# Side-chain swaps in a nanobody against SdhE

The target was the FAD assembly factor SdhE from Gammaproteobacteria.

Target sequence: MSIRPEPSKLRWRCRRGTKELDTLTERYLDDHYAAASLAEQCAFAQLLELQDPELYKILTREHVPDDALVKSIVEKINQT

Starting nanobody, numbered sequentially along the chain: EVQLVESGGGLVQAGGSLRLSCVASGISLDGNALAWYRQPPGNERDWVATIYKKYNMYADSVKGRFTVSRDNAKNTLYLQMNSLEPEDTATYYCWDDNHQIWGQGTLVTVSS

All structures and binding outcomes were computed predictions, not measurements.

## Tyr52→Gly

With Tyr52→Gly engineered into the binder's CDR2, the target was predicted to find it a far looser partner than the starting design, the first reference. The tyrosine had rested against target Ala39, Cys42 and Leu69. Glycine left no side chain to cover this nonpolar patch, which may explain why no reliable binding arrangement emerged.

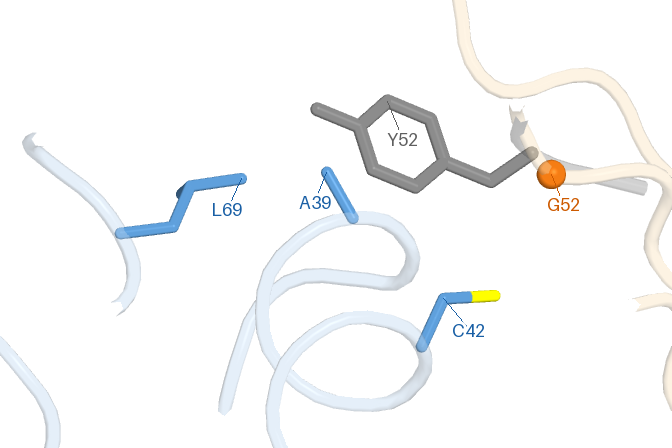
Tyr52→Gly laid onto the reference pose, with the old side chain gray, the new residue orange and target Ala39, Cys42 and Leu69 blue. The close-ups each come from a single predicted structure, whose polar contacts are dashed; the text follows the consensus of the predictions, so the two can differ.

## Tyr55→Thr

When Tyr55→Thr was introduced into CDR2, predicted binding improved, and the variant became the reference. Tyrosine had leaned on target Ala45 and Gln46. Threonine lay against Cys42 and Gln46 and hydrogen-bonded to the latter, so a compact polar side chain seemed to suit this helix surface. Elsewhere, binder Trp47 reached target Pro7, while binder Met57 left target Pro5.

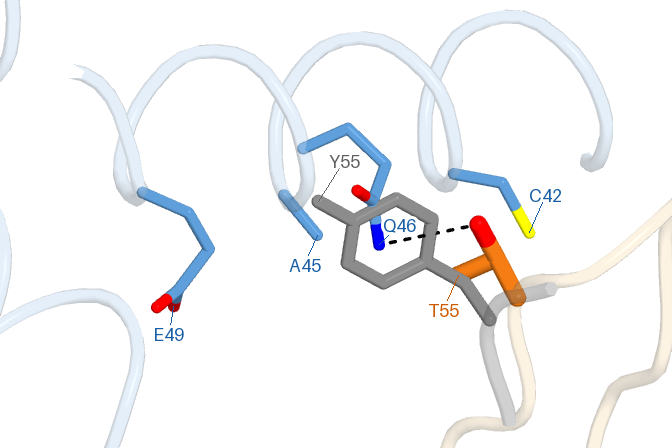
Tyr55→Thr with target Cys42, Ala45, Gln46 and Glu49.

## Tyr52→His

Tyr52→His was evaluated against the new reference, and the computed call was unfavorable. Histidine kept target Ala39 and Cys42 but lost Leu69, probably because its ring was smaller. Packing also lapsed between binder Thr55 and target Gln46, and between binder Met57 and target Gln41.

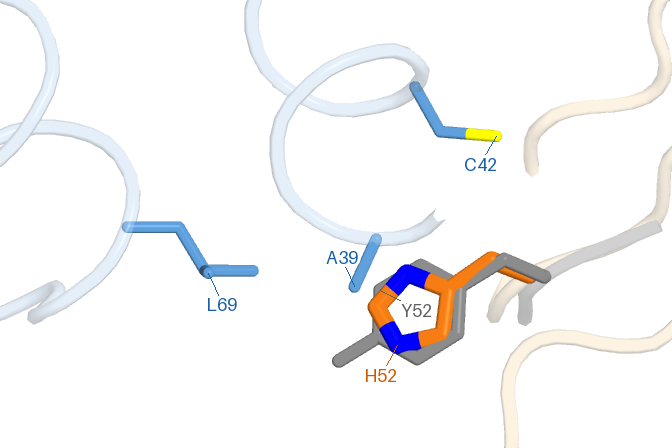
Tyr52→His with target Ala39, Cys42 and Leu69.

## Met57→Tyr

Once Met57→Tyr was made in CDR2, the binder was expected to grip far more loosely than the reference. Methionine had fitted against target Gln41 and Cys42. The variant could not be placed with confidence, suggesting that a broad, rigid ring was too bulky there.

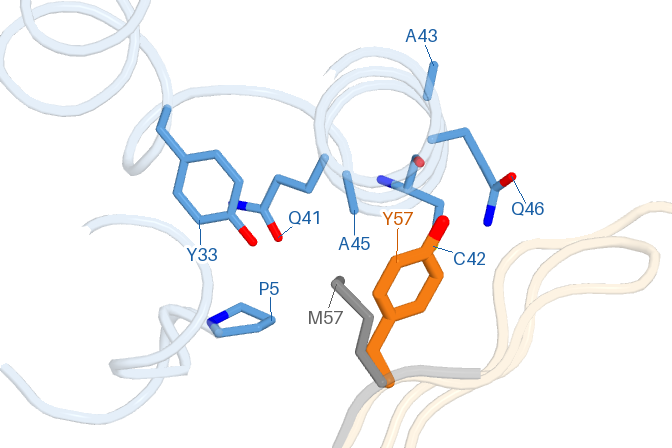
Met57→Tyr laid onto the reference pose, near target Tyr33, Gln41 and Cys42.

## Tyr52→Ile

Tyr52→Ile was a probable impairment, and a large one, in the prediction. No dependable complex was found. Although nonpolar, isoleucine presumably lacked the reach and flat face with which tyrosine had spanned target Ala39, Cys42 and Leu69.

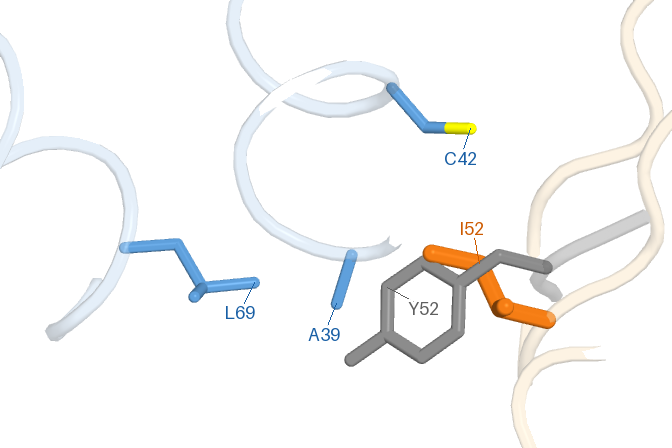
Tyr52→Ile with target Ala39, Cys42 and Leu69.

## Leu34→Asn

The Leu34→Asn variant looked like a worse binder than the reference when modelled. This CDR1 leucine had only grazed target Leu38, and asparagine made no lasting contact. Binder Met57 also lost target Gln41. So little direct contact hardly explained the decline; the leucine may have supported the nanobody's own fold.

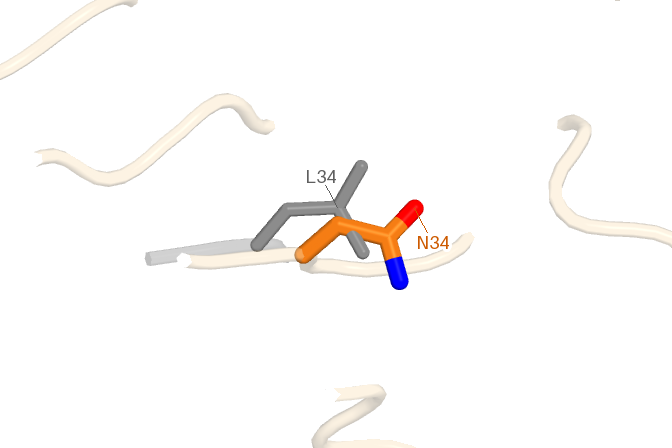
Leu34→Asn, with no target residue close enough to be drawn.

## Tyr52→Val

With Tyr52→Val in the binder, the target was predicted to find it a much looser partner. The model settled on no trustworthy arrangement. Valine, shorter even than isoleucine, probably left much of the target surface from Ala39 to Leu69 uncovered.

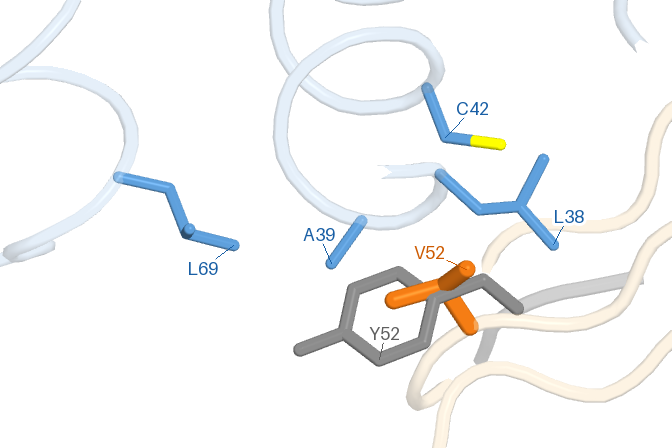
Tyr52→Val with target Leu38, Ala39, Cys42 and Leu69.

## Tyr52→Met

When Tyr52→Met was introduced, predicted binding declined steeply, and the binder's placement became uncertain. Methionine offered length and nonpolar character, yet could not stand in for tyrosine against target Ala39, Cys42 and Leu69. The ring's shape therefore seemed to matter.

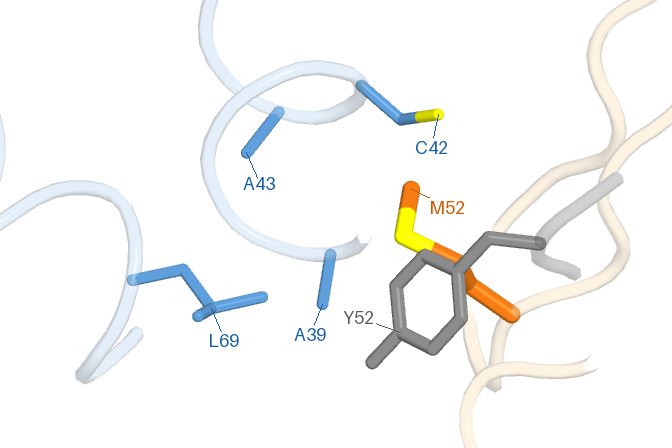
Tyr52→Met with target Ala39, Cys42, Ala43 and Leu69.

## Asp97→Glu

Asp97→Glu, in CDR3, drew a favorable computed call and was carried into the reference. Aspartate had touched target Leu38 and hydrogen-bonded to its backbone. Glutamate kept these contacts, lay against Ser37 and also bonded to the backbone of Ala39. Its extra methylene probably brought the carboxylate closer to the free amide groups at the start of this helix, a natural site for a negative charge.

The surroundings shifted too. Binder Ala35 met target Leu38, binder Tyr37 hydrogen-bonded to target Arg4, and binder Trp47 gained Arg4 while leaving Pro5. Binder Thr55 lost its packing against target Gln46, and a like-charge approach between binder Lys63 and target Lys9 dropped away.

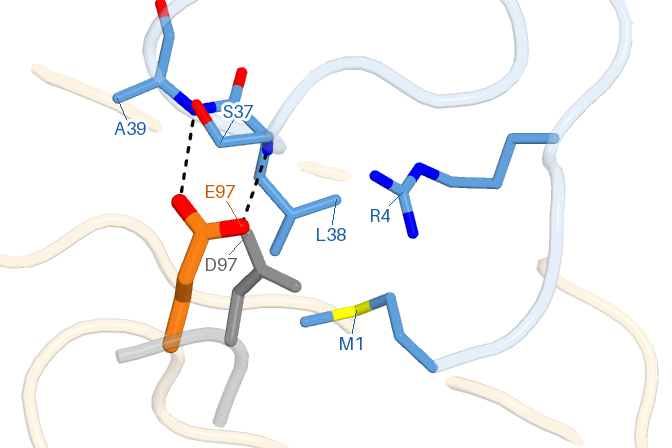
Asp97→Glu with target Met1, Arg4, Ser37, Leu38 and Ala39.

## Tyr58→Thr

Once Tyr58→Thr was made in CDR2, the binder was expected to grip about as tightly as the reference, which was retained. Both side chains merely brushed target Pro7, so the ring apparently contributed little to recognition.

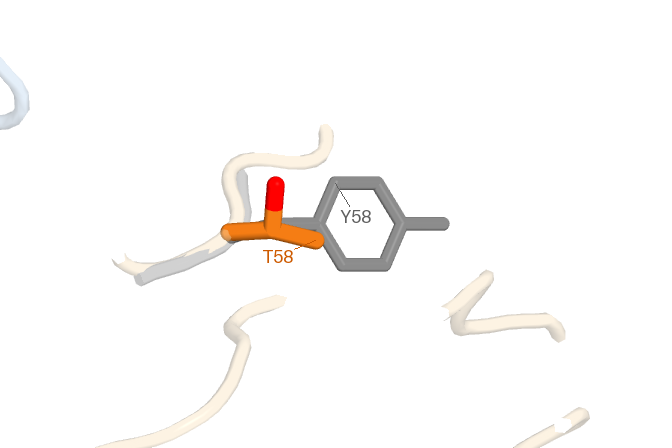
Tyr58→Thr, with no target residue close enough to be drawn.

## Met57→Leu

Met57→Leu was a probable improvement in the prediction, and the variant became the reference. Leucine sat against target Gln41 and Cys42, just as methionine had, while binder Asp60 gained packing against target Ser8. The branched, less flexible side chain may have filled the same space more snugly, although the contacts alone did not establish this.

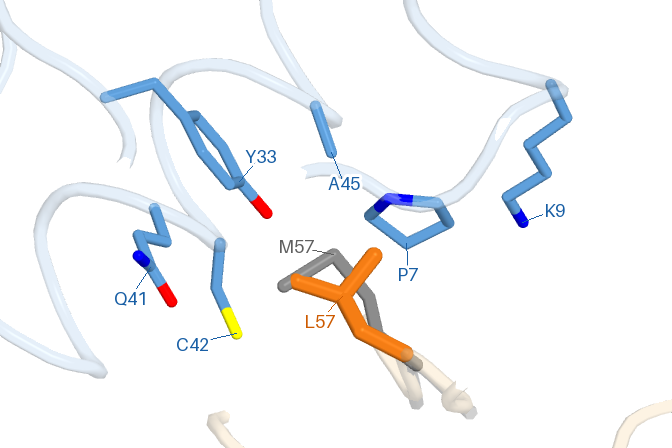
Met57→Leu with target Tyr33, Gln41, Cys42 and Ala45.

## Glu97→Asn

The modelled Glu97→Asn variant looked like a far worse binder than the reference. It yielded no convincing complex. Asparagine was both shorter and uncharged, and so was probably ill suited to replace glutamate's hydrogen bonds to the backbone of target Leu38 and Ala39.

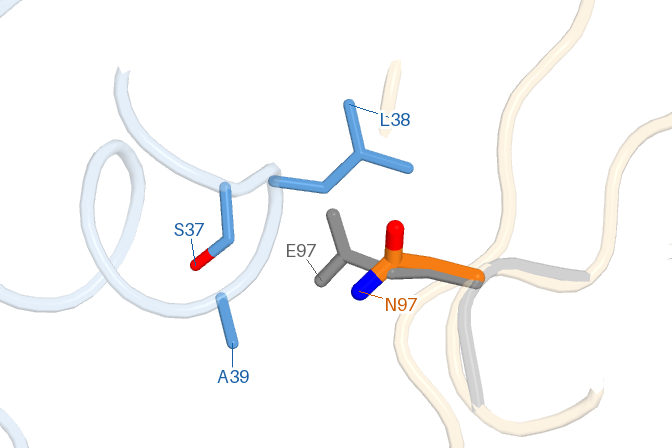
Glu97→Asn laid onto the reference pose, with target Ser37, Leu38 and Ala39.

## Ala35→Leu

With Ala35→Leu built into CDR1, the target was predicted to find the binder a far looser partner. Alanine's methyl group had nestled against target Leu38. The variant could not be positioned reliably, most likely because the larger side chain took space that Leu38 needed.

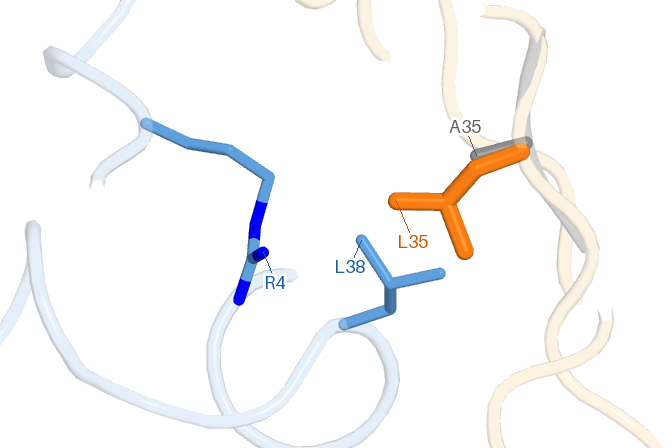
Ala35→Leu laid onto the reference pose, with target Arg4 and Leu38.

## Glu97→Asp

When Glu97→Asp restored the original residue, predicted binding declined sharply. Aspartate still touched target Leu38 and bonded to its backbone, but lost Ser37 and the hydrogen bond to Ala39. Binder Ala35 lost target Leu38, binder Tyr37 traded its bond to target Arg4 for packing and a backbone bond at Ile3, and binder Trp47 moved from target Pro7 to Pro5. Because the charge was unchanged, the result pointed to the importance of glutamate's reach.

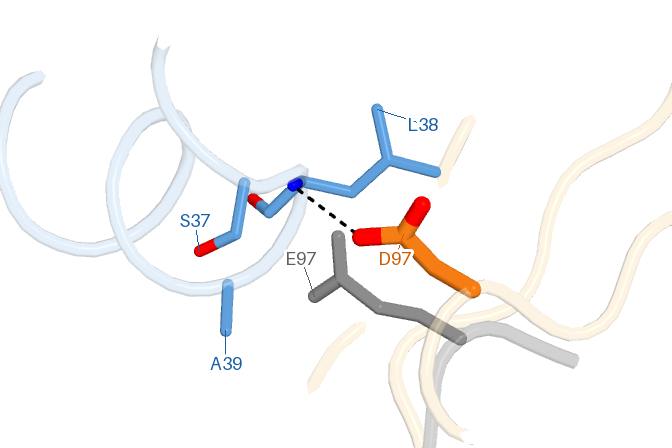
Glu97→Asp with target Ser37, Leu38 and Ala39.

## Leu57→Gln

Leu57→Gln was evaluated, and the computed call was strongly unfavorable. Glutamine stayed against target Cys42 and formed a hydrogen bond to target Tyr33, but gave up leucine's packing on Gln41. The new bond apparently did not repay the cost of putting a polar amide in a place suited to hydrocarbon.

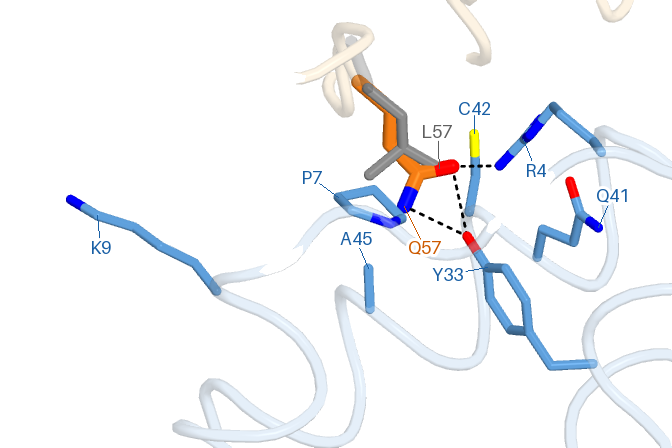
Leu57→Gln with target Tyr33, Gln41, Cys42 and Ala45.

## Tyr52→Asn

Once Tyr52→Asn was made, the binder was expected to grip far more loosely than the reference. No credible arrangement was obtained. A short polar amide was presumably a poor cover for target Ala39, Cys42 and Leu69, consistent with a preference for a large ring.

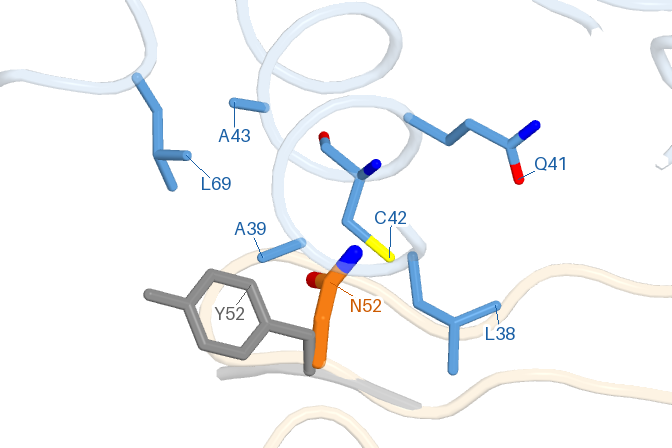
Tyr52→Asn laid onto the reference pose, with target Leu38, Ala39, Cys42 and Leu69.

## Leu57→Ala

Leu57→Ala was a probable severe impairment in the prediction. The binder's position was left unresolved. Alanine was nonpolar but likely too small to replace leucine against target Gln41 and Cys42.

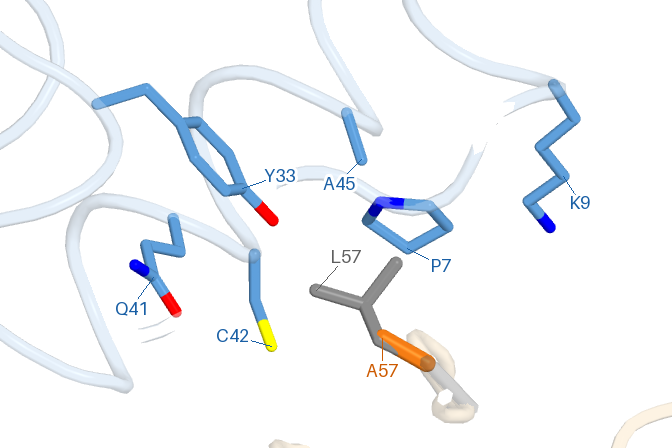
Leu57→Ala laid onto the reference pose, with target Tyr33, Gln41, Cys42 and Ala45.

## The final design

The best design carried Tyr55→Thr + Met57→Leu + Asp97→Glu. It was predicted to bind far better than the starting nanobody, with a confidently modelled interface.

Final sequence: EVQLVESGGGLVQAGGSLRLSCVASGISLDGNALAWYRQPPGNERDWVATIYKKTNLYADSVKGRFTVSRDNAKNTLYLQMNSLEPEDTATYYCWDENHQIWGQGTLVTVSS

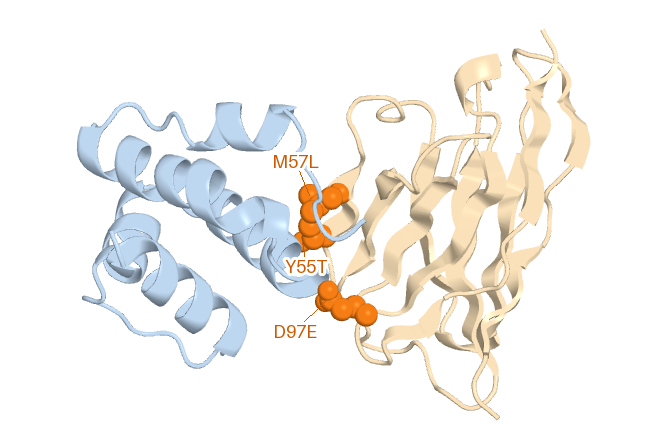
The final complex, with the target pale blue, the binder pale orange and the side chains that differ from the start as orange spheres.

## What SdhE asked of a binder

The predictions favored close coverage of the target helix from Leu38 to Gln46. At its start, they preferred glutamate at binder position 97, long enough to bond to the backbone of both Leu38 and Ala39. Binder Ala33, Ala35 and Thr50 gathered around target Leu38, and position 35 appeared to need a small side chain.

Along the helix, the models favored tyrosine at binder position 52 across target Ala39, Cys42 and Leu69. They preferred a medium-sized nonpolar residue at 57, best of all leucine, against Gln41 and Cys42, and threonine at 55 as a hydrogen-bond partner for Gln46.

The binder's framework met the target's N-terminal stretch: Arg45 and Trp102 at Met1, Tyr37 at Arg4, Trp47 at Arg4 and Pro7, and Asp60 at Ser8. These positions went untested, as did binder Lys63, which again lay near the like charge of target Lys9 in the final model.

The predictions argued against losing the large ring at binder position 52, shortening 97, enlarging 35, placing asparagine at 34, or making 57 tiny, polar or aromatic. Position 58 tolerated the one swap tried there.